# An antibody Fv against a RelE/ParE family toxin

The target was a type II toxin-antitoxin system RelE/ParE family toxin from Verrucomicrobiota.

Target sequence: MADRHPYEPVLSSKSAAFLVAISKSRQRRLIGLLYQLADNPSQIGDYSGPDDSGREVQFILVRDLLIAFWADHAVRELRIVDIEEI

Starting Fv: VH: EVQLVESGGGVVQPGGSLRLSCAVSGFTISSYPMHWVRQAPGKGLDWVSLISPKGGIIYYADSVKGRFTISRDSSKNSLYLQMNSLRTEDTALYYCAKEGVDFDIGKLSGLDIWGQGTMVTVSS VL: DIQMTQSPSSLSASVGDRVTITCRASQSVRKGLNWYQQKPGKAPKLLIYVASILQSGVPSRFSGSGSGTDFTLTISSLQPEDFATYYCQQSSVFPFTFGPGTKVDIK

The two are predicted to dock like this:
């Protein structure tokens, strides 16, 4: 599979609900940010900690958004677990 | 004036339960991560739990996982710690604390405001 | 879990002394390290966050340095109100953990 692409951001139900609830201009900025995060899928957040299955979740503060994510390397996806506004 | 006031401490036998409250004024608890930290008499600080601003992220120290539950009530601007199956080693002064944000550098800035604590004593 | 150690566990010092307290993490916490001061009967007070940033209202005689696993808190000229116990705390990996504390007493 010589044409595998970079990582794709994939939103949880919670994160998708957050995205659709904000203004269109904020949606465009957030989507751009999620792709920037996916360009560096191995980055370490400001915090990290395990989820219920023991998977290490990264937490990064970007401006006023706390974004929780982990990289699924098998399918090259960046899984966005939660987005919270501070 | 920012203030955190813990309550609900007391004396209880092992296996018992207590519910701690932290009444917050001067800021909205749904805008900052909130923590419980405890300190046994004469001992150091021991982190207990965190709840994120919107409640989507909750963590516990291994020693309390499965027995303690952190929660909040935004309508009362209050933080709670339900403590079940209490053990003698849970004896401590329990503080609630607010985590700060430094927006200039985009970082969380430690536990910047603490309450006075509420004492929990677990003894036979 | 990340274990935090502090050195020394206690020290005696005179007003005007330069005091250095060290904190070590069992694995890298990058710059996710905070320092707190606690006086008897009082809640802890945040001094330093992100290893080196001084909290608002904290005197400039306090400074912090380090990254990764090794960190220091320095008091450049000890004052009477600085006699207290000092704790480091890592805030990089859950569960968050405190160091055991360093007690600074009057000589």
């Amino acid at each position: 599979m010589a044409d595998r692409h970079p990582y794709e951001p994939v939103l949880s139900s919670k994160s998708a609900a957050f995205l659709v609830a904000i203004s269109k201009s904020r949606q465009r900025r957030l989507i751009g940010l999620l792709y920037q995060l996916a360009d560096n899928p191995s980055q370490i957040g400001d915090y990290s900690g395990p989820d219920d299955s023991g998977r290490e979740v990264q937490f990064i503060l970007v401006r006023d958004l706390l974004i929780a994510f982990w990289a699924d390397h098998a399918v090259r996806e960046l899984r966005i677990v939660d987005i919270e506004e501070i | 004036e920012v203030q955190l006031v813990e309550s609900g401490g007391g004396v209880v036998q092992p296996g018992g339960s207590l519910r701690l409250s932290c009444a917050v004024s001067g800021f909205t608890i749904s805008s900052y991560p909130m923590h419980w930290v405890r300190q046994a008499p004469g001992k150091g600080l021991d982190w207990v739990s965190l709840i994120s601003p919107k409640g989507g992220i909750i963590y516990y120290a291994d020693s309390v996982k499965g027995r303690f539950t952190i929660s909040r009530d935004s309508s009362k601007n209050s933080l709670y710690l339900q403590m079940n199956s209490l053990r003698t080693e849970d004896t401590a002064l329990y503080y609630c604390a607010k985590e700060g944000v430094d927006f200039d550098i985009g970082k969380l800035s430690g536990l910047d405001i603490w309450g006075q604590g509420t004492m929990v004593t677990v003894s036979s | 879990d990340i274990q935090m150690t502090q050195s020394p566990s206690s020290l005696s010092a005179s007003v005007g002394d330069r005091v250095t307290i060290t904190c070590r993490a069992s694995q890298s916490v990058r710059k996710g390290l905070n320092w707190y001061q606690q006086k008897p009967g009082k809640a802890p007070k945040l001094l330093i966050y992100v290893a080196s940033i001084l909290q608002s209202g904290v005197p400039s005689r306090f400074s912090g340095s380090g990254s990764g696993t090794d960190f220091t808190l320095t008091i450049s000229s000890l004052q009477p109100e600085d006699f207290a116990t000092y704790y480091c705390q890592q805030s990089s990996v859950f569960p968050f953990t405190f160091g055991p504390g360093t007690k600074v007493d009057i000589k």

The site lay mostly on the target's strands. It combined acidic residues (Asp46, Asp82, Glu84) with aromatic and aliphatic ones (Tyr47, Phe59, Leu61, Leu66, Ile86). In the starting design, CDR-H3 met target Asp46 and Tyr47, CDR-L3 paired with the backbone of target Ser48, and CDR-H2 reached target Phe59 and Glu84.

All structures and binding outcomes here were computed, and none was measured. Binder residues are labelled VH or VL and numbered sequentially along each chain, not by an antibody scheme. Each variant was built from and compared with the reference, the best design up to that point.

## CDR-H3 and target Asp46 and Tyr47

The VH Lys107→Arg variant gained predicted affinity. Lysine had formed a salt bridge with target Asp46. Arginine kept it, packed against that aspartate and added a hydrogen bond to target Tyr47, probably because its broad guanidinium group can serve neighbouring partners at once. The backbone of VH Leu108 also gained a bond to that tyrosine. This variant became the reference.

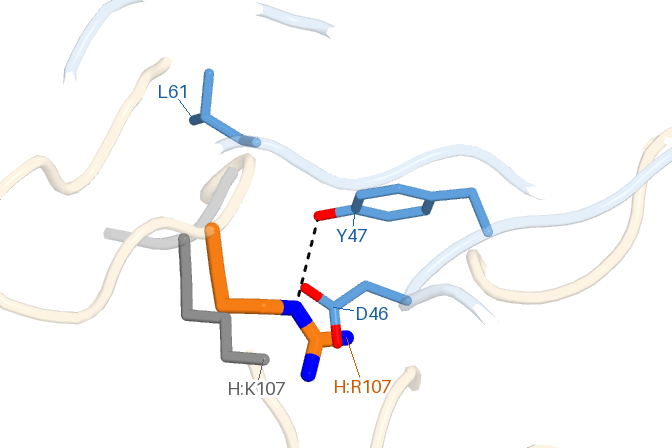
VH Lys107→Arg beside target Asp46, Tyr47 and Leu61, with the old side chain gray, the new one orange and target residues blue. These views use one predicted model apiece and draw its polar contacts as dashes; only those that persist from model to model count as bonds in the text.

VH Asp104→Ser kept modelled binding about steady. Neither side chain made a lasting contact with the target, so this charge seemed to matter little. The swap was not carried forward.

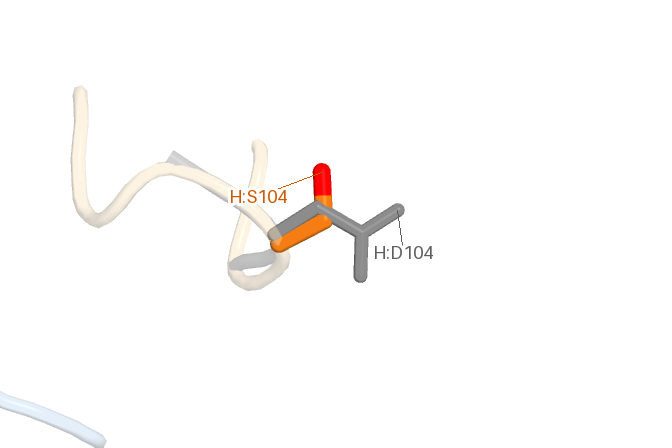
VH Asp104→Ser, with no target residue close enough to be drawn.

Bearing VH Leu108→Thr, the binder was predicted to bind less strongly. Leucine had rested against target Tyr47 and bonded to it through the backbone, whereas threonine only grazed it. VH Arg107 lost its bond to the same tyrosine. A short, polar side chain probably covered the ring too poorly.

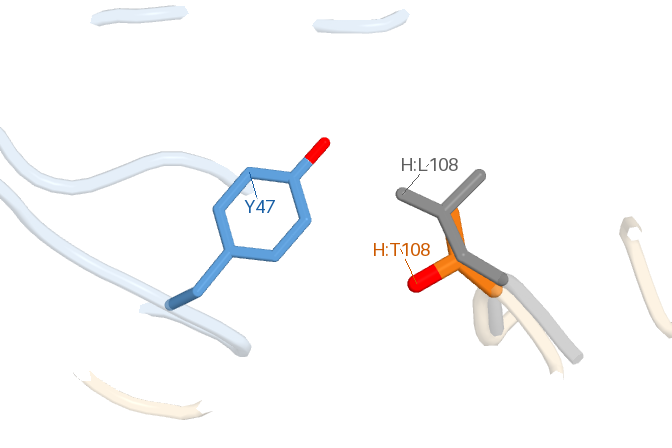
VH Leu108→Thr beside target Tyr47.

When VH Arg107→Gly + VH Leu108→Ile entered the reference, computed binding declined sharply. Glycine gave up the salt bridge to target Asp46 and the hydrogen bond to target Tyr47. Isoleucine packed against target Tyr47 and Leu61 but lacked leucine's backbone bond. Losing arginine was a plausible cause, although neither swap was tested alone.

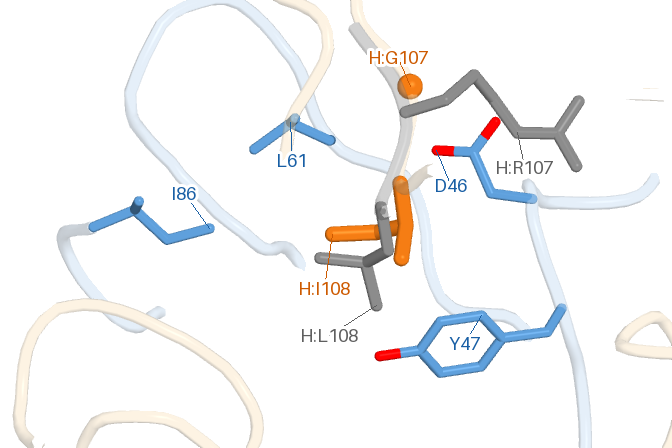
VH Arg107→Gly + VH Leu108→Ile with target Asp46, Tyr47, Leu61 and Ile86.

## CDR-L3 and the heavy-chain loops along the target strands

The VL Phe94→Ala variant lost predicted affinity. The phenyl ring had lain across target Tyr47, Ser48, Gly49 and Phe59, and alanine retained only the backbone hydrogen bond to target Ser48. Backbone pairing apparently needed the support of side-chain packing here.

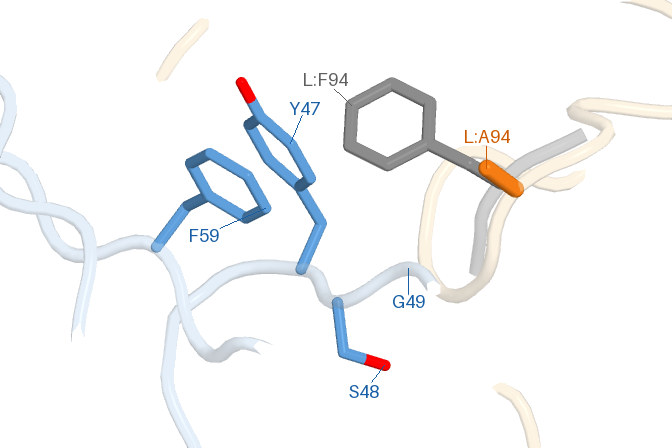
VL Phe94→Ala with target Tyr47, Ser48, Gly49 and Phe59.

VH Pro53→Thr + VH Leu108→Lys greatly lowered expected binding. In the reference, the proline had touched target Ile86 and the leucine target Tyr47. The variant could not be placed reliably on the target, so no new contacts could explain the result. Putting a charge in a nonpolar position might have hurt, as might loosening CDR-H2.

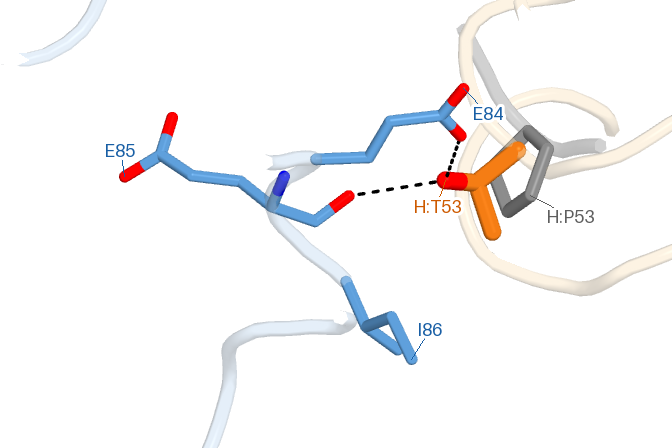
VH Pro53→Thr near target Glu84, Glu85 and Ile86.

With VH Arg107→Pro + VL Ser92→Asn, the binder was modelled as binding far less strongly. Proline still lay against target Asp46, but without the salt bridge or the bond to target Tyr47. Asparagine preserved the backbone pairing with target Ser48 and added a bond to the backbone of target Asp46. That extra bond did not rescue the pair, and either swap could have contributed to the loss.

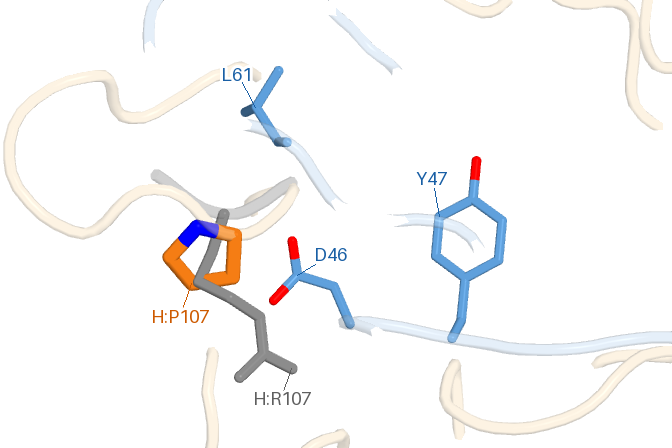
VH Arg107→Pro with target Asp46, Tyr47 and Leu61.

On introducing VL Ser92→Asn + VL Phe94→Tyr, predicted binding fell steeply. Both positions kept their backbone bonds to target Ser48, and tyrosine covered the same residues as phenylalanine. Apart from some shifts around CDR-H2, the contacts changed little and did not explain so large a drop.

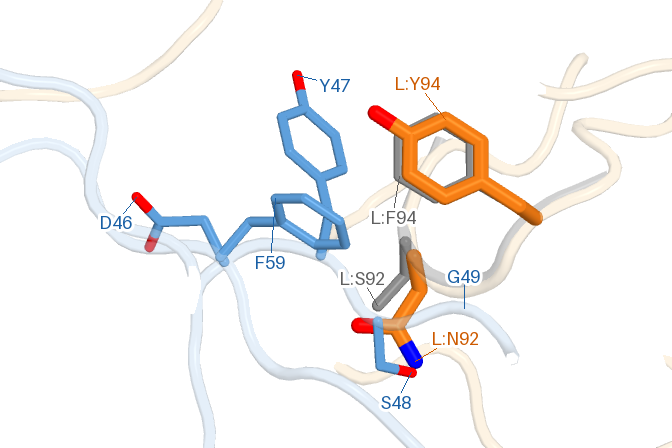
VL Ser92→Asn + VL Phe94→Tyr with target Asp46, Tyr47, Ser48, Gly49 and Phe59.

The VL Ser92→Asp variant lost a great deal of computed affinity. Its backbone bond to target Ser48 survived, but VH Arg107 and VH Leu108 both lost their hydrogen bonds to target Tyr47. Together with the asparagine variants, this suggested that the position poorly tolerated side chains larger than serine. Repulsion from nearby target Asp46 may have added to the cost of aspartate.

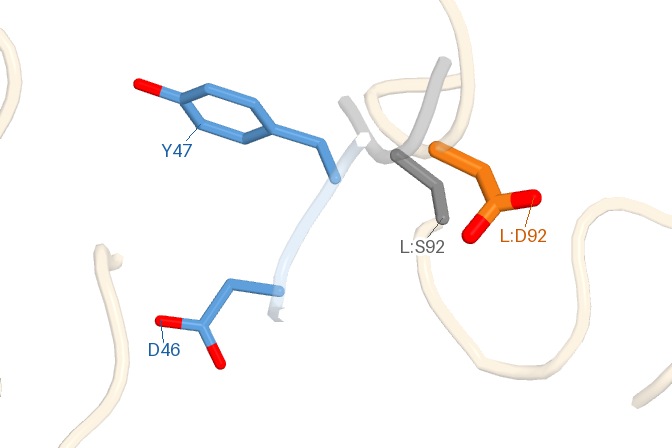
VL Ser92→Asp beside target Asp46 and Tyr47.

VL Ser91→Pro + VL Phe96→Gln left predicted binding roughly level. Both original residues had only brushed the target around its Tyr47. Proline remained just as marginal, and glutamine made no persistent contact, so there was probably little to lose. The reference stayed as it was.

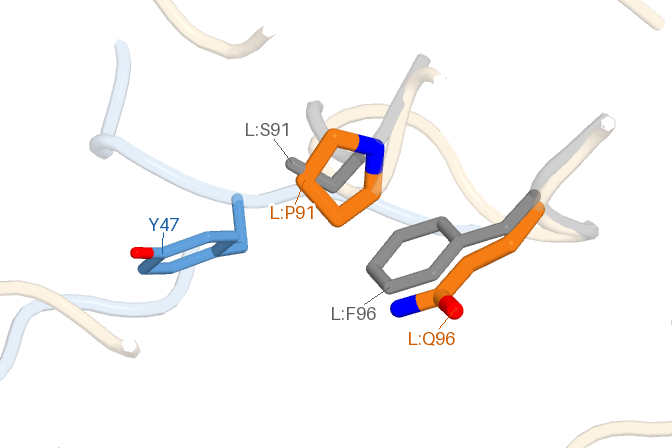
VL Ser91→Pro + VL Phe96→Gln near target Tyr47.

Carrying VH Ser31→Thr + VL Ser92→Asp, the binder was expected to bind much more weakly. VH residue 31 hardly reached target Ile86 in either form. The aspartate kept the backbone pairing, while VH Arg107 again lost its bond to target Tyr47. Since the aspartate alone had caused a large decline, it was the likelier culprit.

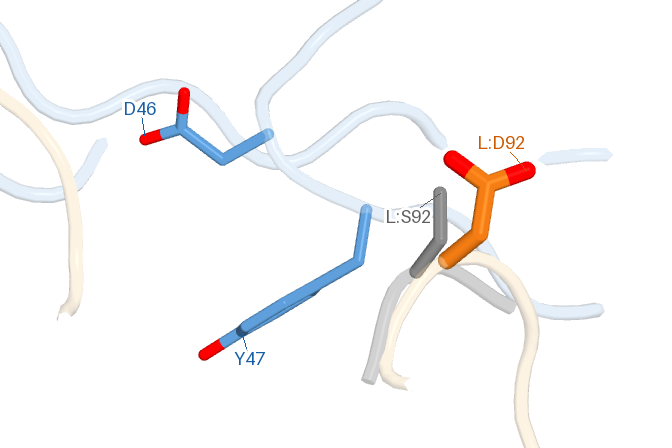
VL Ser92→Asp with target Asp46 and Tyr47.

## Around target Phe59, Leu61 and Leu66

When VH Ile57→Val + VH Arg107→Pro was introduced, modelled binding declined severely. Valine maintained isoleucine's packing against target Phe59, whereas proline scarcely met target Asp46 and Leu61 and made none of arginine's polar contacts. The repeated losses on replacing VH Arg107 pointed to its salt bridge, though each came with a second swap, and glycine or proline could also have altered the loop.

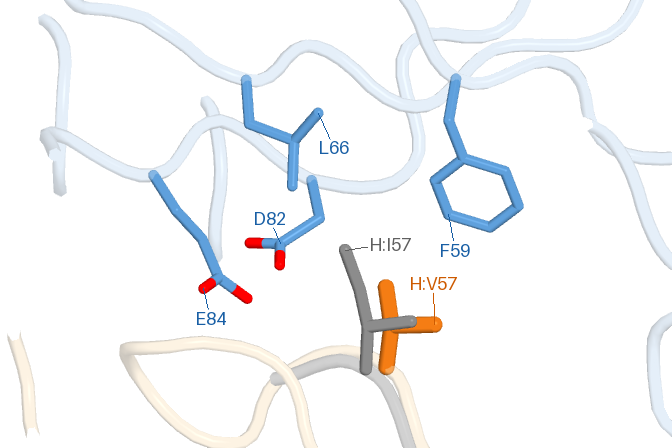
VH Ile57→Val with target Phe59, Leu66, Asp82 and Glu84.

The VH Ser31→Ala + VH Leu108→Phe variant kept about the same predicted affinity. Alanine, like serine, only skimmed target Ile86. Phenylalanine lost the backbone bond to target Tyr47 but spread over target Tyr47, Leu61 and Leu66, so wider nonpolar packing may have made up the difference. Neither swap was retained.

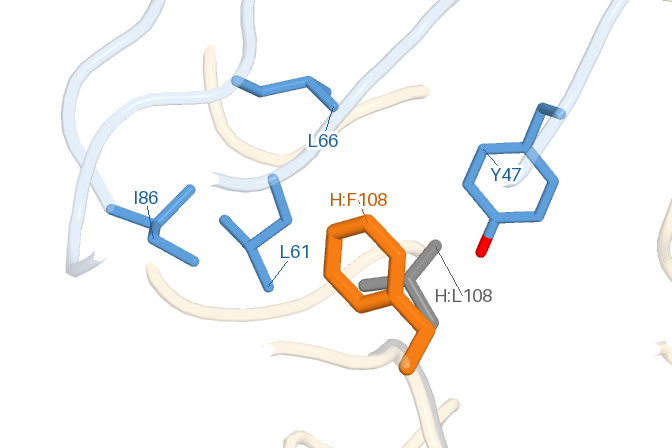
VH Leu108→Phe with target Tyr47, Leu61, Leu66 and Ile86.

VH Gly100→Leu + VL Phe94→Leu raised computed binding. VL Leu94 no longer reached target Phe59, but it kept the backbone pairing and the packing on target Tyr47, Ser48 and Gly49. VH residue 100 had no stable target contact before or after, so any effect it had was probably indirect, perhaps through loop shape. VH Glu99 now hydrogen-bonded to target Tyr47 in place of VH Arg107 and VH Leu108, and CDR-H2 gained contacts with target Lys14 and Asp82. Neither swap could be credited alone, and both passed into the new reference.

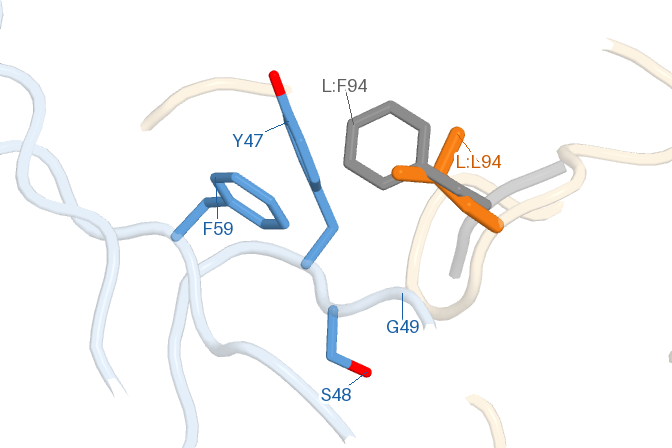
VL Phe94→Leu with target Tyr47, Ser48, Gly49 and Phe59.

Bearing VH Ser31→Ile + VH Leu108→His, the binder was predicted to bind far less strongly. Isoleucine packed against target Ile86, which serine had only grazed. In this reference, VH Leu108 had covered target Asp46, Tyr47 and Leu61 and bonded to the aspartate through its backbone. Histidine covered the same residues, also bonded to the aspartate and reached target Leu66, while VH Arg107 lost its packing against target Asp46. The contacts did not readily explain the loss. Burying a polar ring may have been costly, but the swaps were not separated.

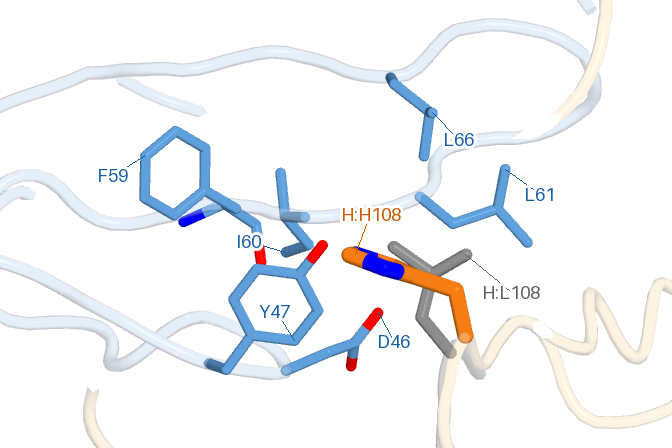
VH Leu108→His with target Asp46, Tyr47, Phe59, Leu61 and Leu66.

## The whole interface

The best design overall carried VH Gly100→Leu + VH Lys107→Arg + VL Phe94→Leu, and it was predicted to bind far better than the start, with a confidently modelled interface.

Final Fv: VH: EVQLVESGGGVVQPGGSLRLSCAVSGFTISSYPMHWVRQAPGKGLDWVSLISPKGGIIYYADSVKGRFTISRDSSKNSLYLQMNSLRTEDTALYYCAKELVDFDIGRLSGLDIWGQGTMVTVSS VL: DIQMTQSPSSLSASVGDRVTITCRASQSVRKGLNWYQQKPGKAPKLLIYVASILQSGVPSRFSGSGSGTDFTLTISSLQPEDFATYYCQQSSVLPFTFGPGTKVDIK

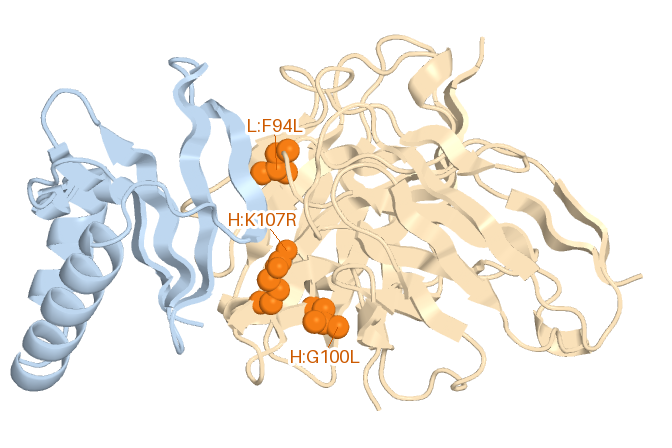
The final complex, with the target pale blue, the binder pale orange and side chains that differ from the start as orange spheres.

The predictions favored a binder centred on the target strand from Asp46 to Gly49. They preferred arginine at VH 107, opposite target Asp46, and a large nonpolar residue at VH 108, leucine or apparently phenylalanine, over target Tyr47 and Leu61. In CDR-L3, backbone pairing with target Ser48 fared best with a small serine at VL 92 and a substantial hydrophobic side chain at VL 94, where leucine was tested only alongside VH Leu100. The final interface also used VH Ser52 against target Glu84, VH Tyr59 against target Gly49, Pro50 and Phe59, and VL Arg30 against target Ile44 and Gly45, although these positions were never varied.

The predictions disfavored aspartate at VL 92, alanine at VL 94 and threonine at VH 108. On the weaker evidence of paired swaps, they also argued against asparagine at VL 92, glycine or proline at VH 107, and lysine or histidine at VH 108.